User: The target is a cupin type-2 domain-containing protein from Dikarya, and the binder is a nanobody.
Target sequence: MSFPHQPNTEPPKDMAVFKNLAGVASLSDKFRRVLWTGRNSQLVVMTIPVGGEIGEEIHTVDQHLLFLSGSAEAIVNGKTDRVGPGDIVIVPAGAQHNFINKGETPLILSTVYAPAEHKETTVHESLEEGERLEEEGKDEPPSWAQDLHKKA
Starting nanobody, the first parent: QVKLEESGGGSVQAGGSLRLSCAASGHTDNIVRMGWFRQVPGKEREGVARIFILTGSTWYADSVRDRFTISQDNAKNTVYLQMNSLKLEDTAIYYCTLQLLEYGERITSYYVWGQGTQVTVSS

Modelled complex:
Amino acid sequence: MSFPHQPNTEPPKDMAVFKNLAGVASLSDKFRRVLWTGRNSQLVVMTIPVGGEIGEEIHTVDQHLLFLSGSAEAIVNGKTDRVGPGDIVIVPAGAQHNFINKGETPLILSTVYAPAEHKETTVHESLEEGERLEEEGKDEPPSWAQDLHKKA
Amino acid sequence: QVKLEESGGGSVQAGGSLRLSCAASGHTDNIVRMGWFRQVPGKEREGVARIFILTGSTWYADSVRDRFTISQDNAKNTVYLQMNSLKLEDTAIYYCTLQLLEYGERITSYYVWGQGTQVTVSS
């Protein structure tokens, strides 16, 4: 099955539209797929299998997670909440977090990182592949997705 | 900078045990996670276990769950991997890894890898 969108590899200058984002996200059977990378943020969709998790991690960017299908236990700095479709969780930079699929169907979400966290072409098959690539330095965002924040 | 020193590798018969150690030295103030990957020649590296230093939270690969235990001694910036009930398929080079944060105008993250230590399990 082919996914209907190609990620941009250059700094975007025009409007990007992802009609029926929940439907589009459901077509991705990948743990993580980058849809769009701008100078200040990055849009990603994720599918977490039944019994799976996003994985415990600490990242240095803010992350907004909008849940589209399924249910999860959100854990951020030890505080927990159960979330489902229509809910958003915001993880500030430096917070230790995880999201565990507590449902009986795949957990599907869209997420925005600010600034970008992943390489602009990233598709991760699994949590394990993603963590390996990240620790090996093979998943870094493009230089142009970092420049506007140097002045602050 | 930060350096990692692994020790405790070697040869053992199936069913036996080994304990790996990994000590971090240098500018260690902001280490947030330490862990282990392993690699069989010709294959990709595989995560084995990790521990978040502040909370003690742990993770294990399914292939080692209930046989391996990761633990920490924060006074020494050291983590240990106790490997019990070793199997032939546990034969690999084991790498210690860590994540550290650097605080400036922006938070940044760095990963450090050790040189690796060989574990060989024989029948």
Structures and verdicts alike are computed: whether a variant counts as stronger or weaker rests on how good its modelled interface looks, and nothing has been measured. The first variant makes two changes, Phe52Tyr and Tyr111Phe. What do those residues do in the parent, and how does the variant fare?

Advisor: Counting straight along each chain, Phe52 is in the nanobody's CDR2 and lies against the target's Glu56, Glu57, Ile58 and Gln96. Tyr111, in CDR3, hydrogen-bonds to the target's Glu134 and rests on Glu134 and Glu135. The variant underperforms its parent in silico, so the parent stays. Tyr52 gains hydrogen bonds to the backbone of Glu56 and Glu57, while Phe111 keeps only Glu135. With two changes made together, neither can be blamed alone.

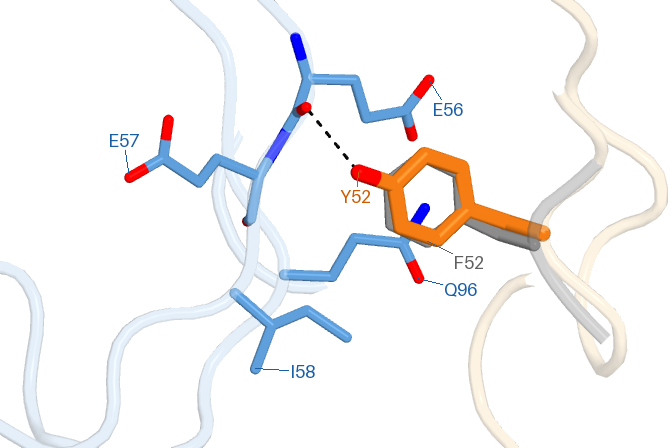
Phe52Tyr, with the old side chain in gray, the new one in orange and the target's Glu56, Glu57, Ile58 and Gln96 in blue. Only one of the repeated predictions is pictured each time, with dashes for its possible hydrogen bonds; the text goes by what most predictions agree on, which may be fewer bonds.

User: What if Phe52Tyr is made by itself, leaving Tyr111 alone?

Advisor: The ring at 52 again starts out against the target's Glu56, Glu57, Ile58 and Gln96, and the change adds one hydroxyl to it. The result is a large predicted loss, and the parent is kept. The model finds no dependable placement for this variant, so there are no new contacts to read and the cause stays open.

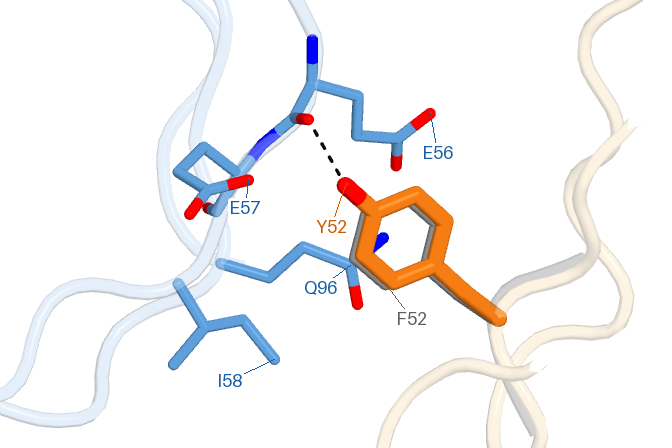
Phe52Tyr as a single change, beside the target's Glu56, Glu57, Ile58 and Gln96.

User: Next come Ser57Asp in CDR2 and Ile107Leu in CDR3. What do they replace?

Advisor: Ser57 hydrogen-bonds to the target's Glu56, and Ile107 sits on Thr60 and Ala93. Together the changes are expected to give a much weaker binder, and the parent holds. The complex is not modelled with confidence. One plausible contributor is Asp57, which would bring a negative charge towards Glu56, also negative; Leu107 is a milder swap, but the pair cannot be separated.

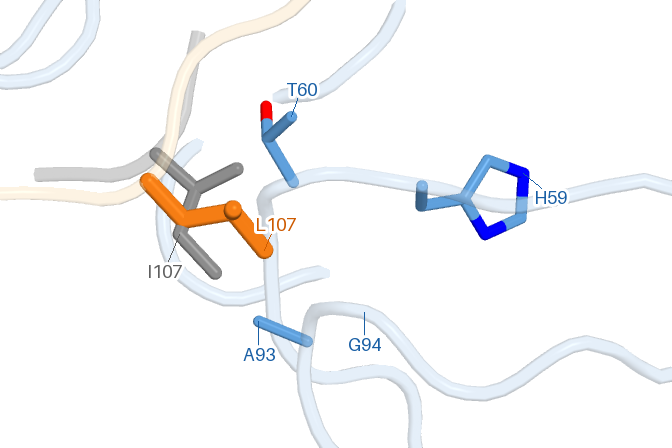
Ile107Leu, near the target's His59, Thr60, Ala93 and Gly94.

User: Now a bigger aromatic, Phe52Trp, together with Glu105Leu in CDR3?

Advisor: Phe52 has the contacts already described, while Glu105 only just reaches the target's Lys150. This variant is predicted to bind less well than the parent, which remains in place. Again no trustworthy pose emerges. Trp is bulkier than Phe and may not fit the same space, but Glu105Leu could also contribute.

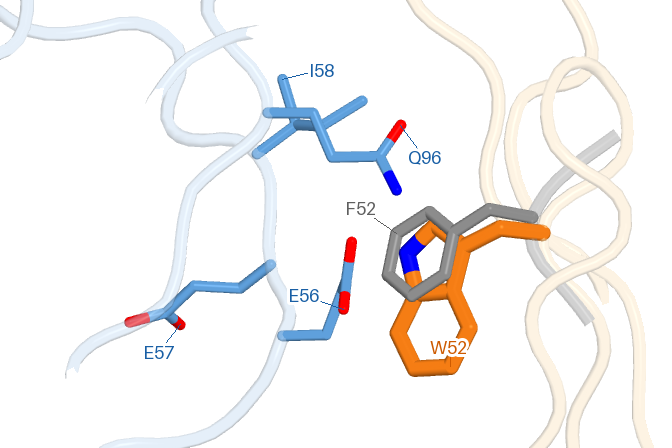
Phe52Trp, beside the target's Glu56, Glu57, Ile58 and Gln96.

User: And Ile107Lys alone, a charged side chain for a greasy one?

Advisor: Ile107 gives up its contact with the target's Thr60 and Ala93. The variant outperforms the parent in silico and becomes the new parent. Lys107 forms a salt bridge with the target's Glu140, and the binder's Leu101 now touches Thr60, though Tyr111 loses its hydrogen bond to Glu134. The likely reason is charge: a positive side chain suits this acidic patch.

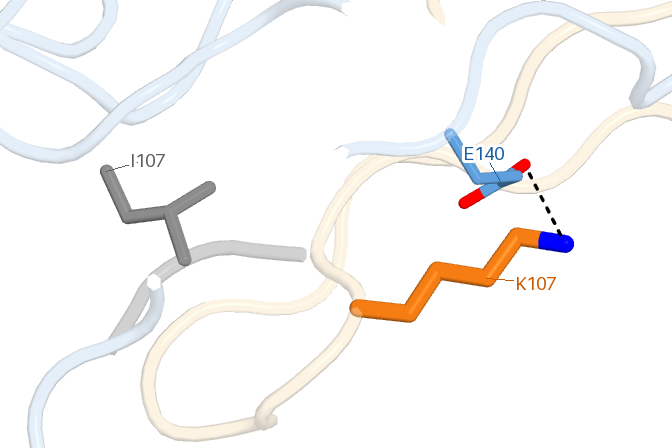
Ile107Lys, with the old binder laid onto the new pose and the target's Glu140 shown.

User: From that parent, what does Arg106Pro do, right beside the new lysine?

Advisor: Arg106, in CDR3, hydrogen-bonds to the backbone of the target's Ser143 and lies against Gln146. Replacing it leaves the prediction about level, so the parent is not replaced. Pro106 makes only slight contact with Gln146. Evidently the arginine's contacts were worth little here, or their loss is offset in some way the contacts don't show.

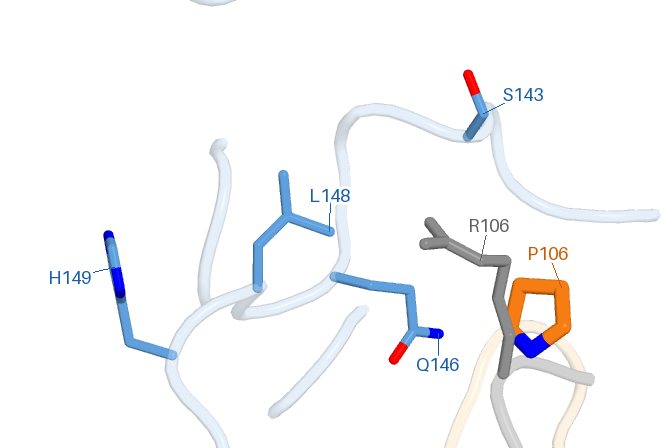
Arg106Pro, near the target's Ser143, Gln146, Leu148 and His149.

User: Then two CDR2 changes, Arg50Gly and Ser57Ile?

Advisor: Arg50 forms a salt bridge with the target's Glu131, and Ser57 hydrogen-bonds to Glu56. The variant is expected to be a far weaker binder, and the parent stands. No reliable pose is available. Both changes remove a polar partner for a glutamate, which may explain the drop, though not how much each one costs.

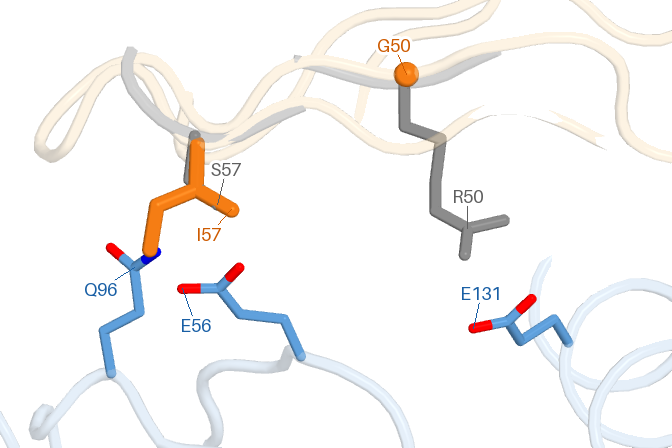
Arg50Gly and Ser57Ile, with the variant laid onto the earlier design's pose near the target's Glu56, Gln96 and Glu131.

User: What about Thr55Ser in CDR2 with Gln99Lys in CDR3?

Advisor: Thr55 hydrogen-bonds to the target's Gln96 and rests on it; the side chain of Gln99 hydrogen-bonds to the backbone of Ile58. This pair brings a large predicted gain and is carried forward as the new parent. Ser55 keeps its hydrogen bond. Lys99 keeps the one to Ile58 and adds a salt bridge with Glu57, which the binder's Arg33 now joins, while Ser57 loses its bond to Glu56. The added charge at 99 is the likelier source, but this variant alone cannot prove it.

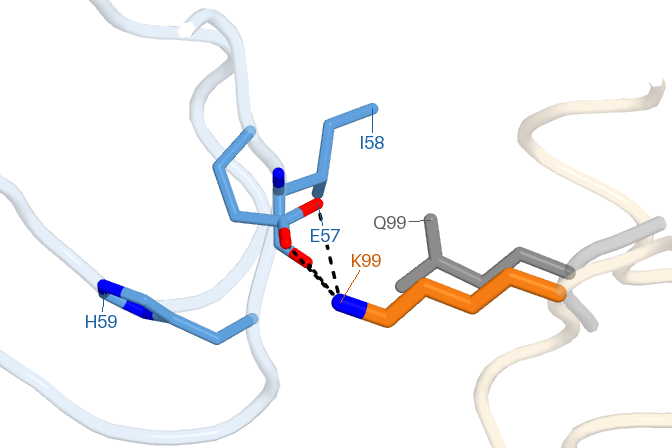
Gln99Lys, near the target's Glu57, Ile58 and His59.

User: Arg106Pro comes round again, now on this parent. Does the background matter?

Advisor: In this parent Arg106 has little to hold, merely grazing the target's Asp147. This time the change gives a predicted gain, and the variant becomes the parent. Pro106 now rests on the target's Leu148, an apolar match that may help. Elsewhere, the binder's Tyr103 reaches Ala93 and Lys107 pairs with Glu117. The same swap was neutral earlier, so its value depends on the rest of the interface.

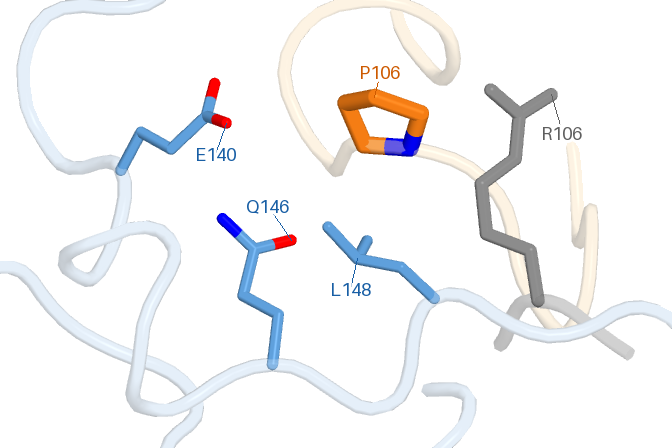
Arg106Pro on the later parent, with the old binder laid onto the new pose near the target's Glu140, Gln146 and Leu148.

User: How about Ser55Leu with Gly104Asp?

Advisor: Ser55 hydrogen-bonds to the target's Gln96, and Gly104, in CDR3, lightly brushes the stretch from Asp147 to Lys150. The variant is a predicted loss, so the parent is retained. Leu55 lies on Asn77 and Gln96 but cannot hydrogen-bond through its side chain; Pro106 also leaves Leu148, and Tyr103 leaves Ala93. Swapping a polar side chain for a greasy one beside polar residues may hurt, but Gly104Asp could share the blame.

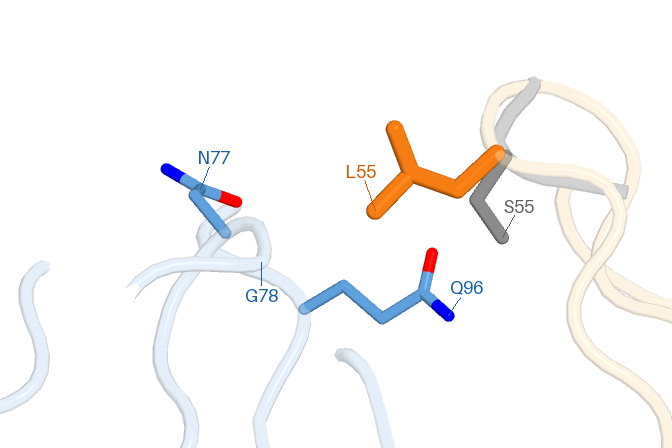
Ser55Leu, near the target's Asn77, Gly78 and Gln96.

User: And Ser55Thr with Lys107Pro?

Advisor: Ser55 has the same bond to Gln96, and Lys107 is busy in this parent: a salt bridge with the target's Glu117, a hydrogen bond to Thr60, contact with Pro141 and a backbone hydrogen bond to Gln146. The variant falls far below the parent in the predictions and is set aside. Thr55 still bonds to Gln96, but Pro107 touches only Thr60, and Pro106 loses Leu148. The missing positive charge is a reasonable suspect, though the changes were made together.

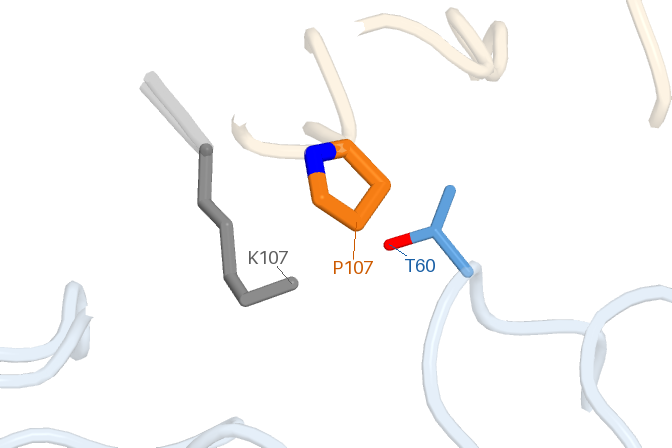
Lys107Pro, with the old binder laid onto the new pose near the target's Thr60.

User: Leu101Asp is a single change in CDR3. What is leucine touching?

Advisor: It lies against the target's Ile58, His59 and Thr60. With aspartate there, the variant is expected to be a weaker binder, and the parent remains. Asp101 keeps only Thr60; Tyr103 gains a hydrogen bond to Asp147 but leaves Thr60 and Ala93. A charged side chain is a poor substitute for an apolar one against Ile58, which probably explains the drop.

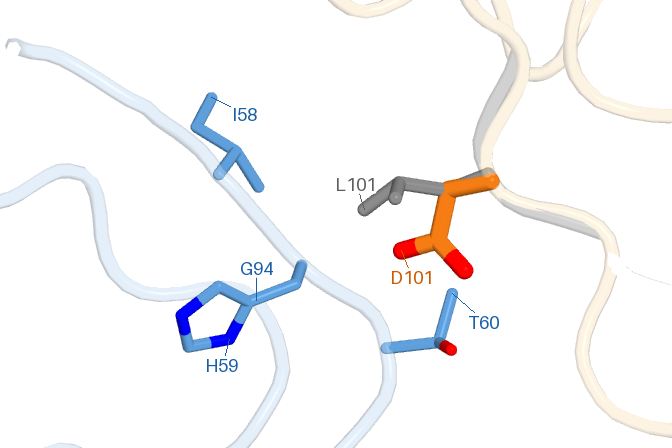
Leu101Asp, near the target's Ile58, His59, Thr60 and Gly94.

User: Suppose Lys99 goes back to glutamine, with Ser55 left in place: Lys99Gln?

Advisor: That tests the lysine on its own. It holds a salt bridge with the target's Glu57 and a hydrogen bond to the backbone of Ile58. Removing it causes a large predicted loss, and the parent is unchanged. Gln99 keeps the Ile58 bond but not the salt bridge, and Arg33 loses Glu57 too. The positive charge at 99 therefore looks important in its own right.

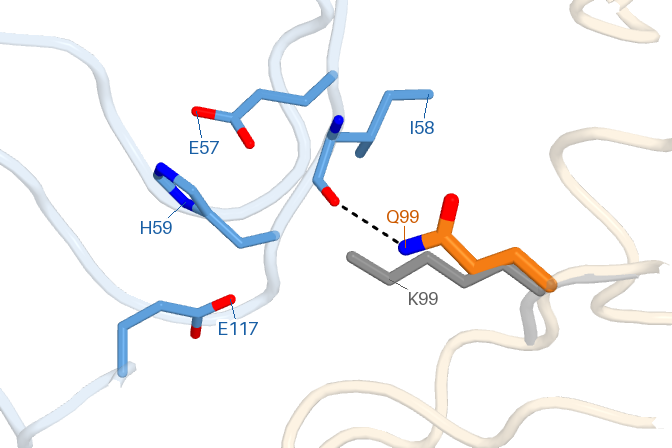
Lys99Gln, near the target's Glu57, Ile58, His59 and Glu117.

User: How does Phe52Tyr fare on this later parent?

Advisor: Phe52 still covers the target's Glu56, Glu57, Ile58 and Gln96. The variant underperforms in silico, and the parent keeps its place. Tyr52 retains all four contacts and adds a hydrogen bond to the backbone of Glu56, while Lys107 loses its backbone bond to Gln146. On contacts alone the tyrosine looks at least as good, so they don't clearly explain the result.

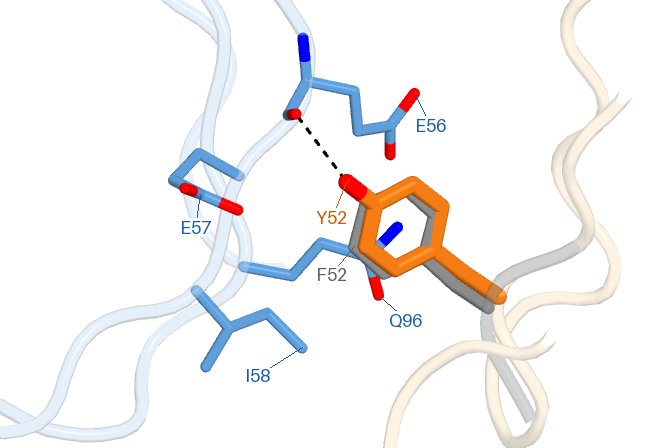
Phe52Tyr on the later parent, beside the target's Glu56, Glu57, Ile58 and Gln96.

User: And Tyr111Phe by itself?

Advisor: In this parent Tyr111 only rests on the target's Glu134 and Glu135, with no hydrogen bond. The change makes next to no predicted difference, and the parent is kept. Phe111 makes the same two contacts, so the hydroxyl seems dispensable here.

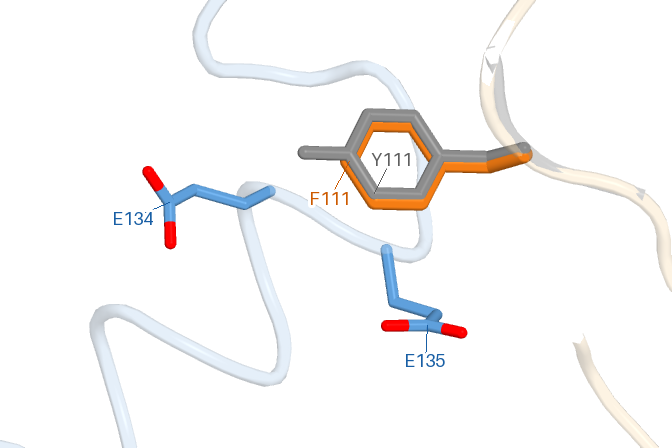
Tyr111Phe, beside the target's Glu134 and Glu135.

User: What of Asp29Leu, in CDR1?

Advisor: Asp29 has no lasting contact with the target. The variant comes out roughly even with the parent, which stays. Leu29 finds no steady partner either, which fits a position outside the working interface.

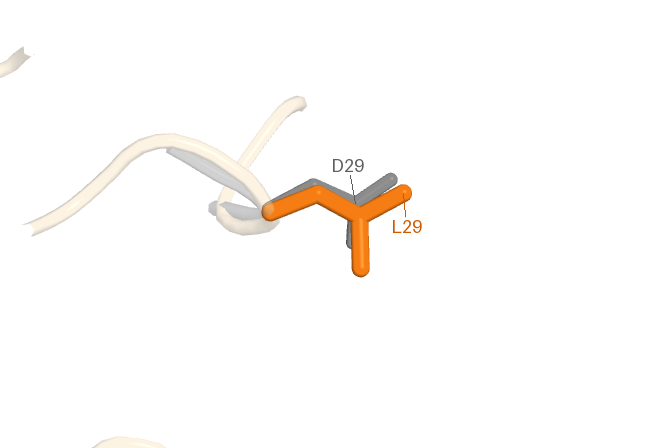
Asp29Leu, where no target residue is close enough to be drawn.

User: And Lys99Thr combined with Glu105Arg?

Advisor: Lys99 has its salt bridge to the target's Glu57 and its bond to the Ile58 backbone; Glu105 sits at the fringe, near Gln146 and Leu148. The variant is predicted to be much the weaker binder, so the parent survives. Thr99 has no steady contact, and Arg105 gains little. Losing the charge at 99 is the likely cause, in line with Lys99Gln, though Glu105Arg is not cleared.

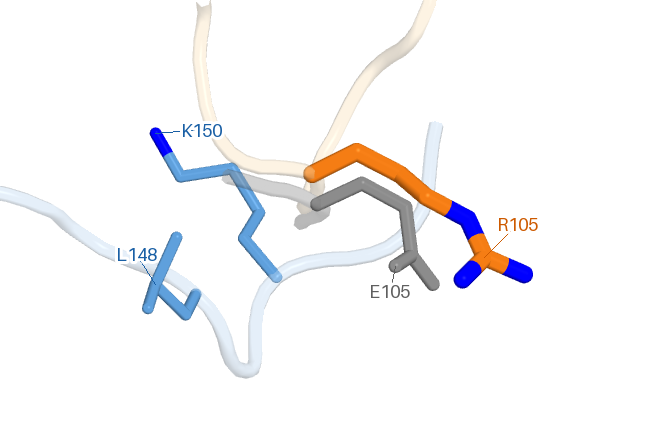
Glu105Arg, near the target's Leu148 and Lys150.

User: Which design is the overall best, then?

Advisor: It is the parent that took up Ile107Lys, then Thr55Ser with Gln99Lys, then Arg106Pro. It is predicted to be a far stronger binder than the starting nanobody.
Final sequence: QVKLEESGGGSVQAGGSLRLSCAASGHTDNIVRMGWFRQVPGKEREGVARIFILSGSTWYADSVRDRFTISQDNAKNTVYLQMNSLKLEDTAIYYCTLKLLEYGEPKTSYYVWGQGTQVTVSS

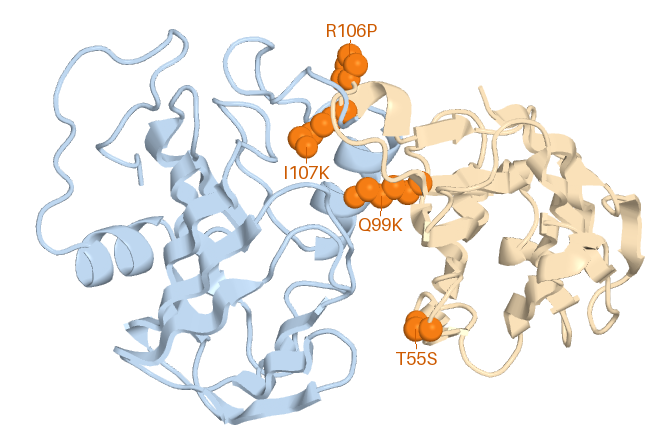
The whole final complex, with the target in pale blue, the binder in pale orange and the side chains that differ from the start as orange spheres.

User: So what does this target want from a binder?

Advisor: Above all, the predictions favor positive charge facing its many glutamates. Lys99, paired with Glu57, has the clearest support, since returning it to glutamine is costly. Lys107 also earns its place over isoleucine, reaching Glu140 or Glu117 depending on the background. The binder's Arg33, Arg45 and Arg50 make similar pairings in the final model, but only Arg50 was changed, and never alone.

Between the charges, the site wants well-matched apolar side chains. Position 52 favors phenylalanine: tyrosine loses every time, and tryptophan loses in the one pair that includes it. Position 101 favors leucine, which lies against Ile58. Proline at 106 helps in one background and is neutral in another. At 55, a small side chain that can hydrogen-bond to Gln96 seems suitable, though every change there came with another.

What to avoid is an acidic side chain at 101 and, more tentatively, at 57, where aspartate was tried only in a pair. Losing the lysine at 99 is also best avoided, as, probably, is losing the one at 107. Positions 29 and 111 tolerate the single changes tried, so they offer freedom rather than a clear route to stronger predicted binding.